Minibinder design against dihydrofolate reductase

The starting design is a helical minibinder of 73 residues that rests its third helix and the following loop against dihydrofolate reductase from a bacterium of the Terrabacteria group. All structures and binding effects described here are predicted by computation, and none has been measured.

Target sequence: MLSLIVAIDDNFLIGNGNNLPWYEPEDLKYFKKVTLNHAVLMGYNTYLSIINRIGKALPKRKNYVLTEKTTIEGDGIVVTNLEKLIKNYENDELFIIGGKMVYENMLNRVDKLYLTRVAGSHEGNVYFPKINFDEFKLISQNKQGNLTFEVYERKK

Starting binder sequence: MTIEDSLRAVAEAARADDVEAAAEAVEEWARLTGAPGTDPDDREDLFYGLLPFGIPFADLSPRLQRYFREMFR

In silico complex, binder last:
Amino acid sequence: MLSLIVAIDDNFLIGNGNNLPWYEPEDLKYFKKVTLNHAVLMGYNTYLSIINRIGKALPKRKNYVLTEKTTIEGDGIVVTNLEKLIKNYENDELFIIGGKMVYENMLNRVDKLYLTRVAGSHEGNVYFPKINFDEFKLISQNKQGNLTFEVYERKK
Amino acid sequence: MTIEDSLRAVAEAARADDVEAAAEAVEEWARLTGAPGTDPDDREDLFYGLLPFGIPFADLSPRLQRYFREMFR
Repeated sequence: MLSLIVAIDDNFLIGNGNNLPWYEPEDLKYFKKVTLNHAVLMGYNTYLSIINRIGKALPKRKNYVLTEKTTIEGDGIVVTNLEKLIKNYENDELFIIGGKMVYENMLNRVDKLYLTRVAGSHEGNVYFPKINFDEFKLISQNKQGNLTFEVYERKK
Repeated sequence: MTIEDSLRAVAEAARADDVEAAAEAVEEWARLTGAPGTDPDDREDLFYGLLPFGIPFADLSPRLQRYFREMFR
């Protein structure tokens, strides 16, 4: 099962360069809780920002990295065959965690969408692609302060 | 002392390249948050907490990088 997790503001902002446009520790806790003990799939720049931030790949998760590079720093796993990877996880959950290009290329393929809405407008320059919500069913919504945690499933 | 105070102390120690002060501040942070201090998840939580202070792992001195690698395997 292919899942996507992202936090957006009212304007679908997701980033300020390689940084988050906000500091929302409850969303960081939610991200960890949702993804822990699952595989994650990301672009190289997202992988680098994780390495730069915490000094290693995300712990207790297999970190798959979409890149043309043959080797990368740390415990990340270069994806050599994306279709084989997706098939290997058809009965498990594989999480797409960014960045923009990976979100754009993968959004139409995901079965499940974990969308955190961060109230307001923020400074930044990286935006999430347009979501066709008619293709999705909202299955849960939980508001906590400035954050609304939404989960969507793709309609069959 | 608050969790934010302990994170500020880690950031100040890191800027000073003071491994002993950093170690003391991290132990206090771990106590306040209930983290065991040696779990790989604690590194993720710590450095996410340090975001407002602008101290990513990559900006640490080699001494501090070695300390955190050994502490948070």

The target offers a hydrophobic patch bordered by lysines and arginines. Binder Phe47 lies against target Arg53 and Ile54, Tyr48 against Leu28, and Leu51 and Pro52 against Tyr23. Binder Asp39, Glu44 and Asp45 form salt bridges with target Lys60, Arg61 and Lys32, respectively. In the loop, binder Phe57 and Ala58 hydrogen-bond through their backbone to the target's backbone at Asn52 and Arg53. Each trial edits the parent, meaning the best design up to that point, and is compared with it.

1. Phe47Leu/Phe57Tyr is predicted to be very damaging. In the parent, the rings of binder Phe47 in helix 3 and Phe57 in the loop both touch target Ile54, and Phe57 also covers target Gly55. The variant cannot be placed reliably on the target, so its contacts are unknown. A smaller side chain at 47 or an added hydroxyl at 57 could spoil this nonpolar packing, but the trial does not separate the two.

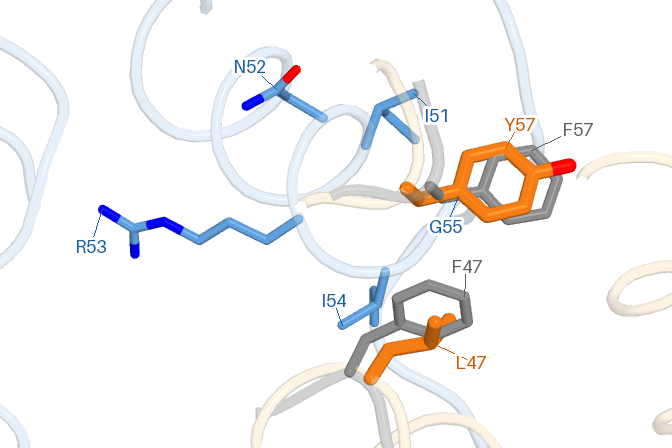
Phe47Leu/Phe57Tyr, with old side chains in gray, new ones in orange and target residues Ile51 to Gly55 in blue. Here and below, any dashes link polar atoms that lie close in one sampled model; a bond that most other predictions lack is treated as absent in the text.

2. Glu44Tyr is expected to give a much weaker binder. Binder Glu44, in helix 3, lies against target Lys32 and Pro59 and pairs its charge with target Arg61. With tyrosine there, no dependable binding arrangement emerges. The likely reason is that a neutral ring cannot replace the salt bridge, and its bulk may add to the difficulty.

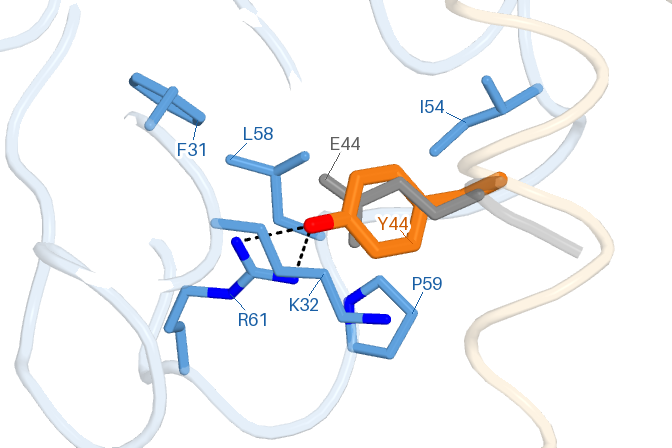
Glu44Tyr among target residues including Lys32, Ile54, Pro59 and Arg61.

3. Gly49Asp is predicted to be highly advantageous, and the variant becomes the parent. Glycine at this helix 3 position only grazes target Tyr23, whereas aspartate reaches target Lys29 and forms a salt bridge. Nearby packing also changes: binder Glu44 and Tyr48 gain target Ile54, and Tyr48 gains Lys29, while binder Arg43 leaves Ile54 and Leu51 leaves Arg53. The benefit probably comes from giving a target lysine an acidic partner at a position that previously contributed little.

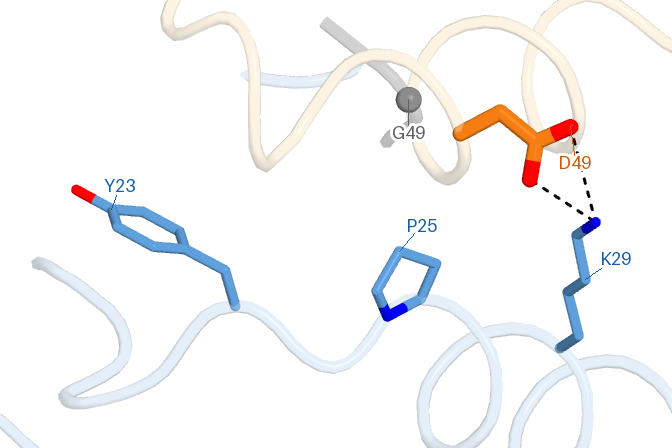
Gly49Asp beside target Tyr23, Pro25 and Lys29.

4. With Glu44Ser, the design is expected to be a far weaker binder. The parent's glutamate touches target Lys32 and Ile54 and bridges to Arg61, but serine touches only Pro59. The binder shifts, and its Tyr48 moves from target Lys29 and Arg53 to Lys32, Leu58 and a hydrogen bond with the Leu28 backbone. Since both a small and a large neutral replacement fare badly, the charge and reach of Glu44 appear to hold the helix in position.

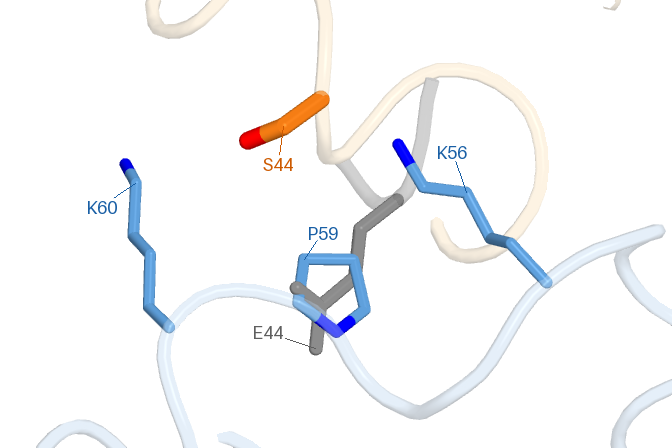
Glu44Ser near target Lys56, Pro59 and Lys60, with the old binder superimposed on the new pose.

5. Asp41Ser/Glu44Pro is predicted to be severely damaging. Binder Asp41, early in helix 3, only brushes target Lys56 and Pro59 in the parent, while Glu44 holds the salt bridge to target Arg61. The variant has no trustworthy placement. It loses two acids facing a basic surface and gains a proline that may distort the helix. The earlier edits at 44 make that position the stronger suspect, although Asp41Ser is not tested alone.

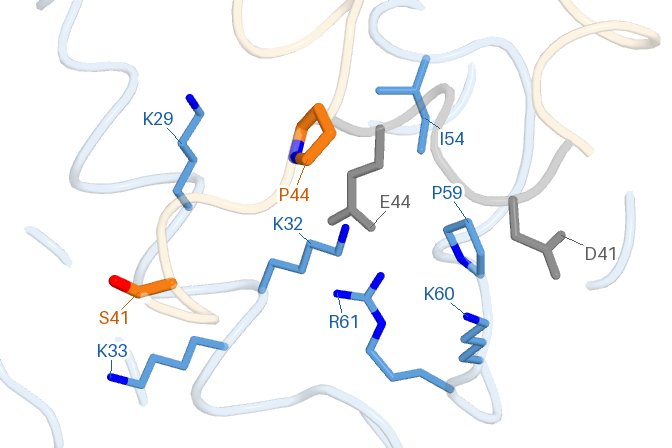
Asp41Ser/Glu44Pro superimposed on the parent's pose, with target residues including Lys32, Pro59, Lys60 and Arg61.

6. Asp49Asn/Pro56Leu is expected to make a weaker binder. Asparagine at binder position 49 hydrogen-bonds to target Tyr23 in place of the salt bridge to Lys29. In the loop, Leu56 settles against target Arg53, which proline hardly reaches. Among other changes, binder Asp42 loses a salt bridge to target Lys32. Asparagine is close to aspartate in shape, so the missing charge is a plausible cause, though the leucine may share responsibility.

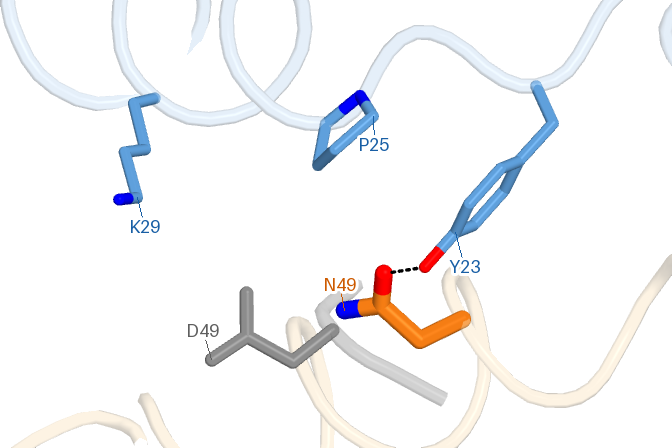
Asp49Asn with target Tyr23, Pro25 and Lys29.

7. Phe47Tyr is predicted to be strongly damaging. Either ring at this binder position rests on target Ile54. Elsewhere, binder Leu51 moves from target Tyr23 to Leu28, and a salt bridge from binder Asp42 to target Lys32 gives way to one from Asp41 to Lys60. These changes do not readily explain so large an effect. One possibility is that the hydroxyl sheds water beside a nonpolar surface without gaining a hydrogen bond in return.

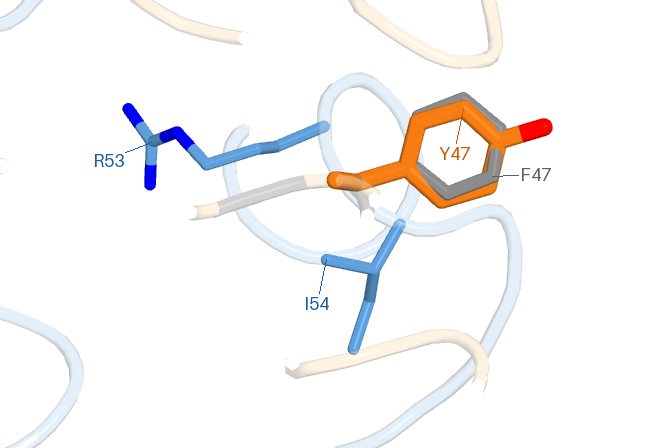
Phe47Tyr next to target Arg53 and Ile54.

8. The Leu51Phe/Phe57Leu variant is expected to be a much weaker binder. In the parent, binder Leu51 in helix 3 meets target Tyr23, and Phe57 lies across target Ile54 and Gly55. The variant's position is too uncertain for contacts to be assigned. A larger residue at 51 may crowd the interface, or leucine may cover the target less well than the flat ring at 57, and both could apply.

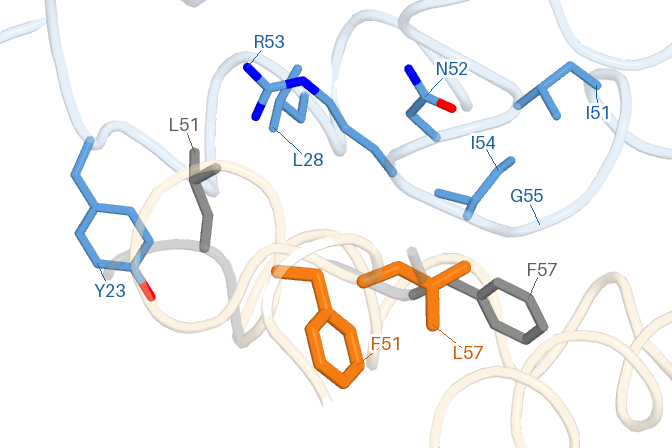
Leu51Phe/Phe57Leu with target Tyr23, Leu28 and Ile51 to Gly55.

9. Arg43Tyr/Tyr48Trp, a pair of edits in helix 3, is predicted to be damaging. Binder Arg43 has no persistent partner in this parent, and tyrosine adds packing against target Lys56. Trp48 keeps the old ring's contacts with target Leu28, Arg53 and Ile54 but loses Lys29. The salt bridges from binder Asp49 to target Lys29 and from Asp42 to Lys32 also disappear, although Asp41 gains one with Lys60. The new rings may unsettle charge pairs worth more than the added packing.

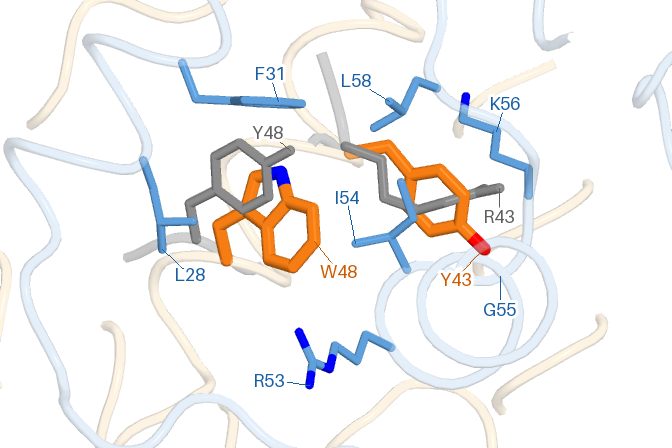
Arg43Tyr/Tyr48Trp with target residues including Leu28, Arg53, Ile54 and Lys56.

10. Pro56Glu is expected to yield a stronger binder and is carried forward. The loop proline makes only glancing contact with target Asn52 and Arg53. Glutamate lies along Arg53 and forms a salt bridge with it, and the backbone of binder Arg73 gains a hydrogen bond to target Lys56. As at position 49, an acid seems to help by engaging a basic target residue from a little-used position.

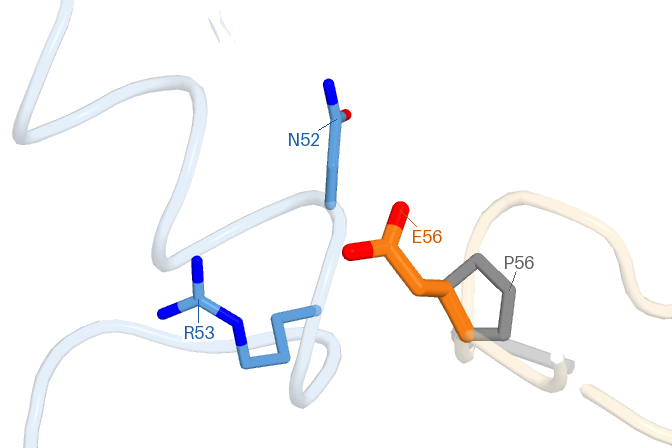
Pro56Glu beside target Asn52 and Arg53.

11. Val10Thr/Met71Arg is predicted to be advantageous, and both edits pass into the parent. Binder position 10 is in helix 1 and position 71 in helix 4, and neither has a lasting contact with the target before or after. The contacts therefore do not explain the gain. An effect on the binder's own fold is possible, but it cannot be assigned to either edit.

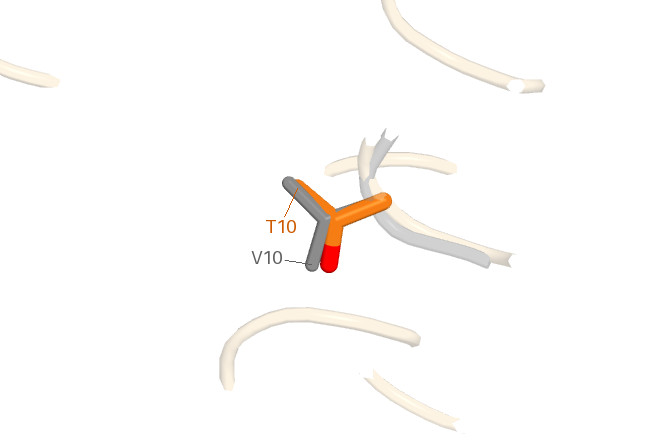
Val10Thr, with no target residue near enough to be drawn.

12. Glu28Ala is predicted to be tolerated, with essentially no change, and the parent is retained. Binder residue 28 sits in helix 2 and does not engage the target as either glutamate or alanine. Binder Leu51 loses its contact with target Tyr23, which suggests that this particular contact is dispensable.

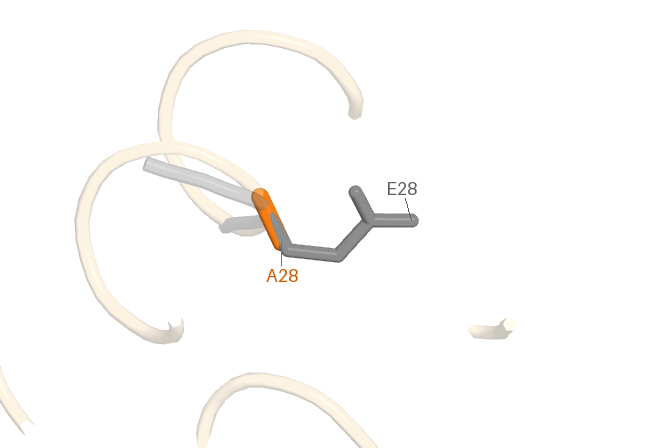
Glu28Ala, with no target residue within drawing range.

13. A far weaker binder is expected from Asp49Phe/Leu51Ile. Binder Phe49 leans on target Pro25 instead of pairing with Lys29, and Ile51 touches target Arg53 where leucine touches Tyr23. The start of helix 3 also rearranges, with binder Pro40 leaving target Pro59 and Asp41 leaving Lys32, while Glu44 and Asp42 take up those partners. Neither edit is isolated, but the result fits the idea that nonpolar packing at 49 is a poor substitute for the salt bridge.

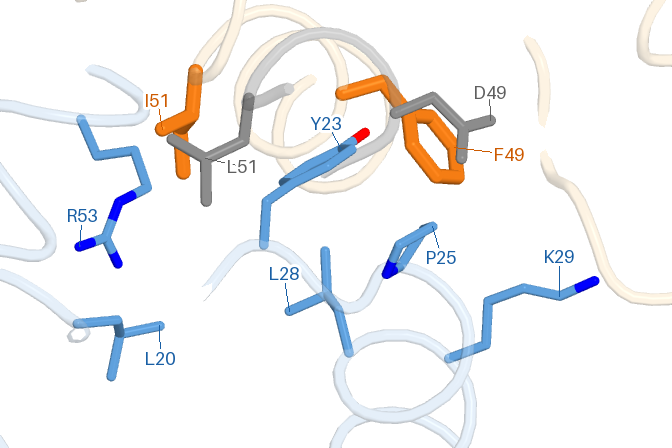
Asp49Phe/Leu51Ile with target residues including Tyr23, Pro25, Lys29 and Arg53.

14. Phe72Met is predicted to be tolerated but brings no clear gain, so it is not kept. Neither side chain at this position in binder helix 4 makes a consistent contact with the target, which is in keeping with the neutral outcome.

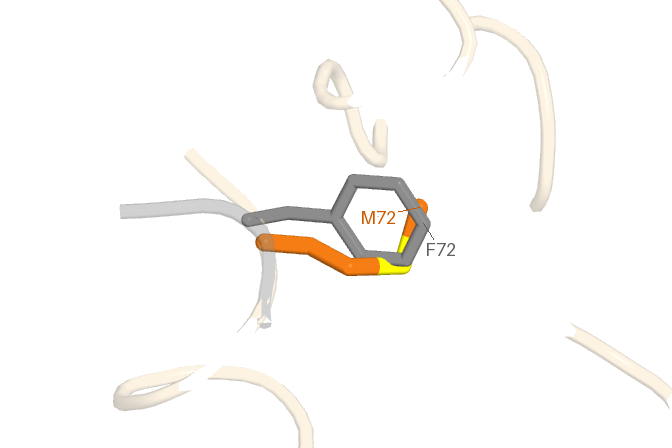
Phe72Met, with no target residue close enough to show.

15. Glu28Ala/Arg43Gln is predicted to be advantageous and gives the new parent. By this stage, binder Arg43 hydrogen-bonds to the backbone of target Ile54 and Gly55, but its positive charge lies close to that of target Lys56. Glutamine keeps the Ile54 bond and the packing against Lys56, and adds a hydrogen bond to that lysine. The binder's backbone bond to Lys56 passes from Arg73 to Phe72. Ala28 remains out of contact and is neutral alone in trial 12, so the gain probably comes from Gln43 replacing repulsion with a hydrogen bond.

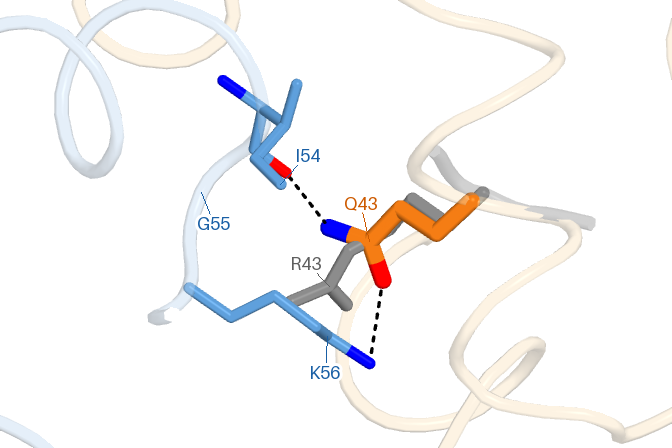
Arg43Gln with target Ile54, Gly55 and Lys56.

16. Glu56Arg/Phe57Gln is expected to produce a much weaker binder. In this parent, binder Glu56 rests against target Arg53, whereas arginine only skims Asn19, Asn52 and Arg53. Gln57 preserves the loop's backbone hydrogen bonds and still touches target Ile54 and Gly55, so those bonds alone appear insufficient. Repulsion between the two arginines and a polar amide in place of a hydrophobic ring are both reasonable explanations.

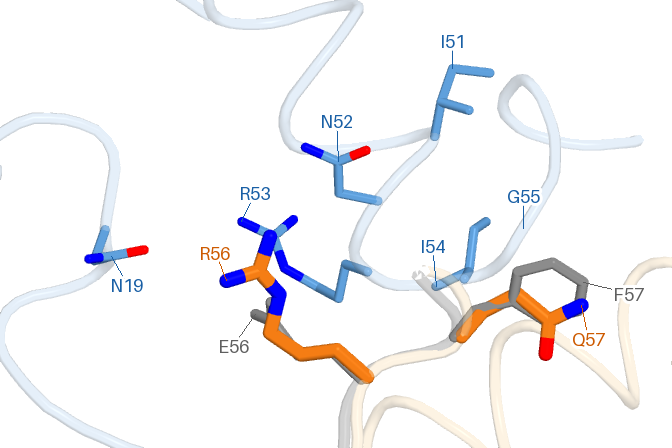
Glu56Arg/Phe57Gln with target Asn19 and Ile51 to Gly55.

17. Asp49Pro is predicted to be very damaging. The salt bridge to target Lys29 is lost, leaving only a faint contact with Tyr23. Packing also thins along helix 3, between binder Asp41 and target Pro59, Asp45 and Lys32, and Tyr48 and Arg53. Proline has neither a charge nor a backbone amide hydrogen, so it probably disturbs the helix as well as removing the charge pair.

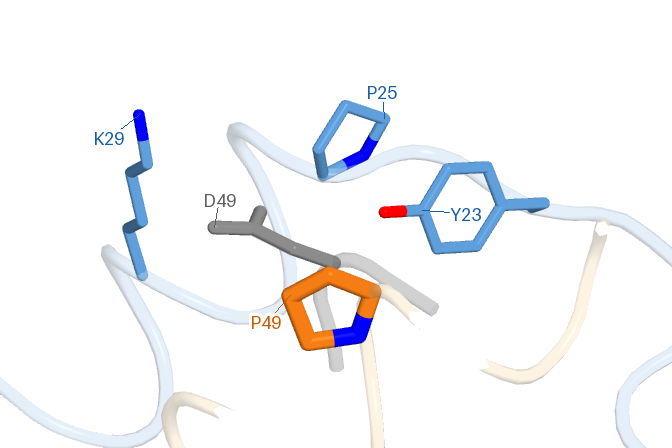
Asp49Pro near target Tyr23, Pro25 and Lys29.

18. The Ala58Glu variant is expected to be a weaker binder. Alanine in the binder's loop touches target Asn52 and shares a backbone hydrogen bond with it. Glutamate keeps both interactions and adds another hydrogen bond to Asn52, so the contacts do not account for the loss. Restraining a long, charged side chain against a neutral partner may cost more than the bond returns.

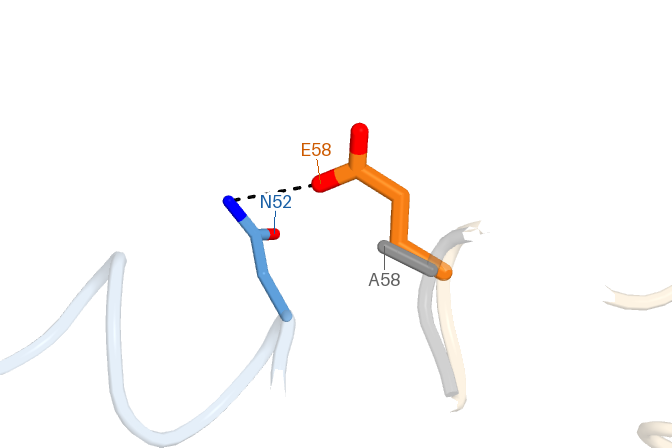
Ala58Glu beside target Asn52.

19. Phe47Glu is predicted to be damaging. Glutamate still reaches target Ile54, and binder Leu51 regains target Tyr23, but binder Gln43 and Glu44 lose their packing against target Lys56 and Pro59. A carboxylate is presumably a poor partner for isoleucine. Together with Phe47Tyr, this suggests that position 47 prefers a wholly nonpolar side chain, even with target Arg53 nearby.

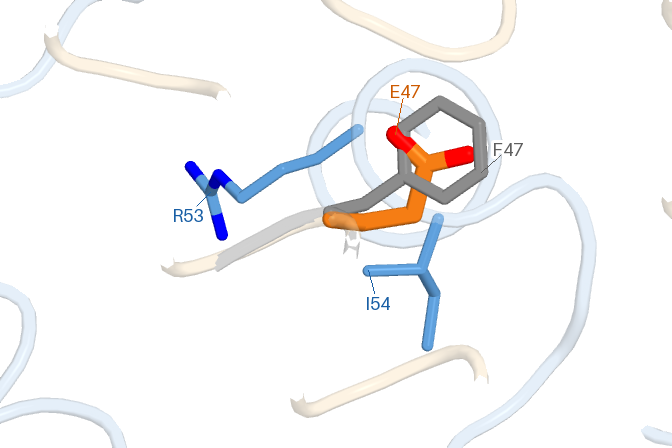
Phe47Glu with target Arg53 and Ile54.

The best design overall is the one from trial 15. It carries Val10Thr/Glu28Ala/Arg43Gln/Gly49Asp/Pro56Glu/Met71Arg and is expected to be a much stronger binder than the starting design.

Final binder sequence: MTIEDSLRATAEAARADDVEAAAEAVEAWARLTGAPGTDPDDQEDLFYDLLPFGIEFADLSPRLQRYFRERFR

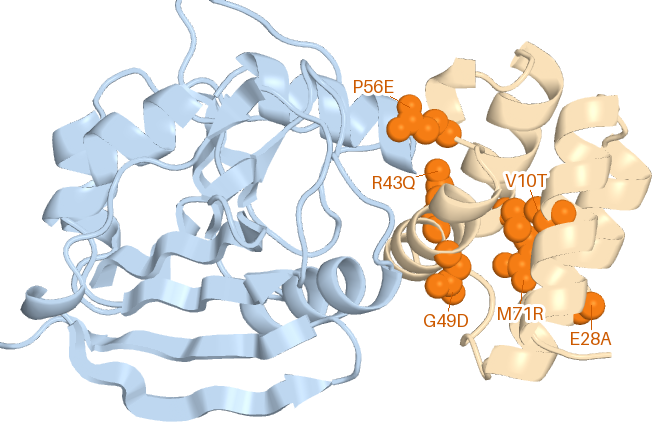
The final complex, with the target in pale blue, the binder in pale orange and the side chains that differ from the start as orange spheres.

The predictions favor a binder that places acids within reach of the target's basic side chains. The clearest cases are binder Glu44 with target Arg61 and binder Asp49 with target Lys29. Glutamate at binder position 56 is also favored beside target Arg53, although the final model shows packing there without the salt bridge. Binder Asp39, Asp41 and Asp45 complete the charged edge at target Lys60 and Lys32. Next to target Lys56, a neutral hydrogen-bonding glutamine at binder position 43 is preferred to arginine.

For the hydrophobic patch around target Leu28 and Ile54, the predictions favor keeping binder Phe47, Tyr48 and Phe57, with Leu51 alongside and a small Ala58 where the loop pairs with the target's backbone. The evidence for 48, 51 and 57 is less direct, because they change only alongside other edits. The predictions argue against removing the acids at 44 or 49, putting proline at either position, adding polarity at 47, or introducing an acid at 58, where it finds no positive partner.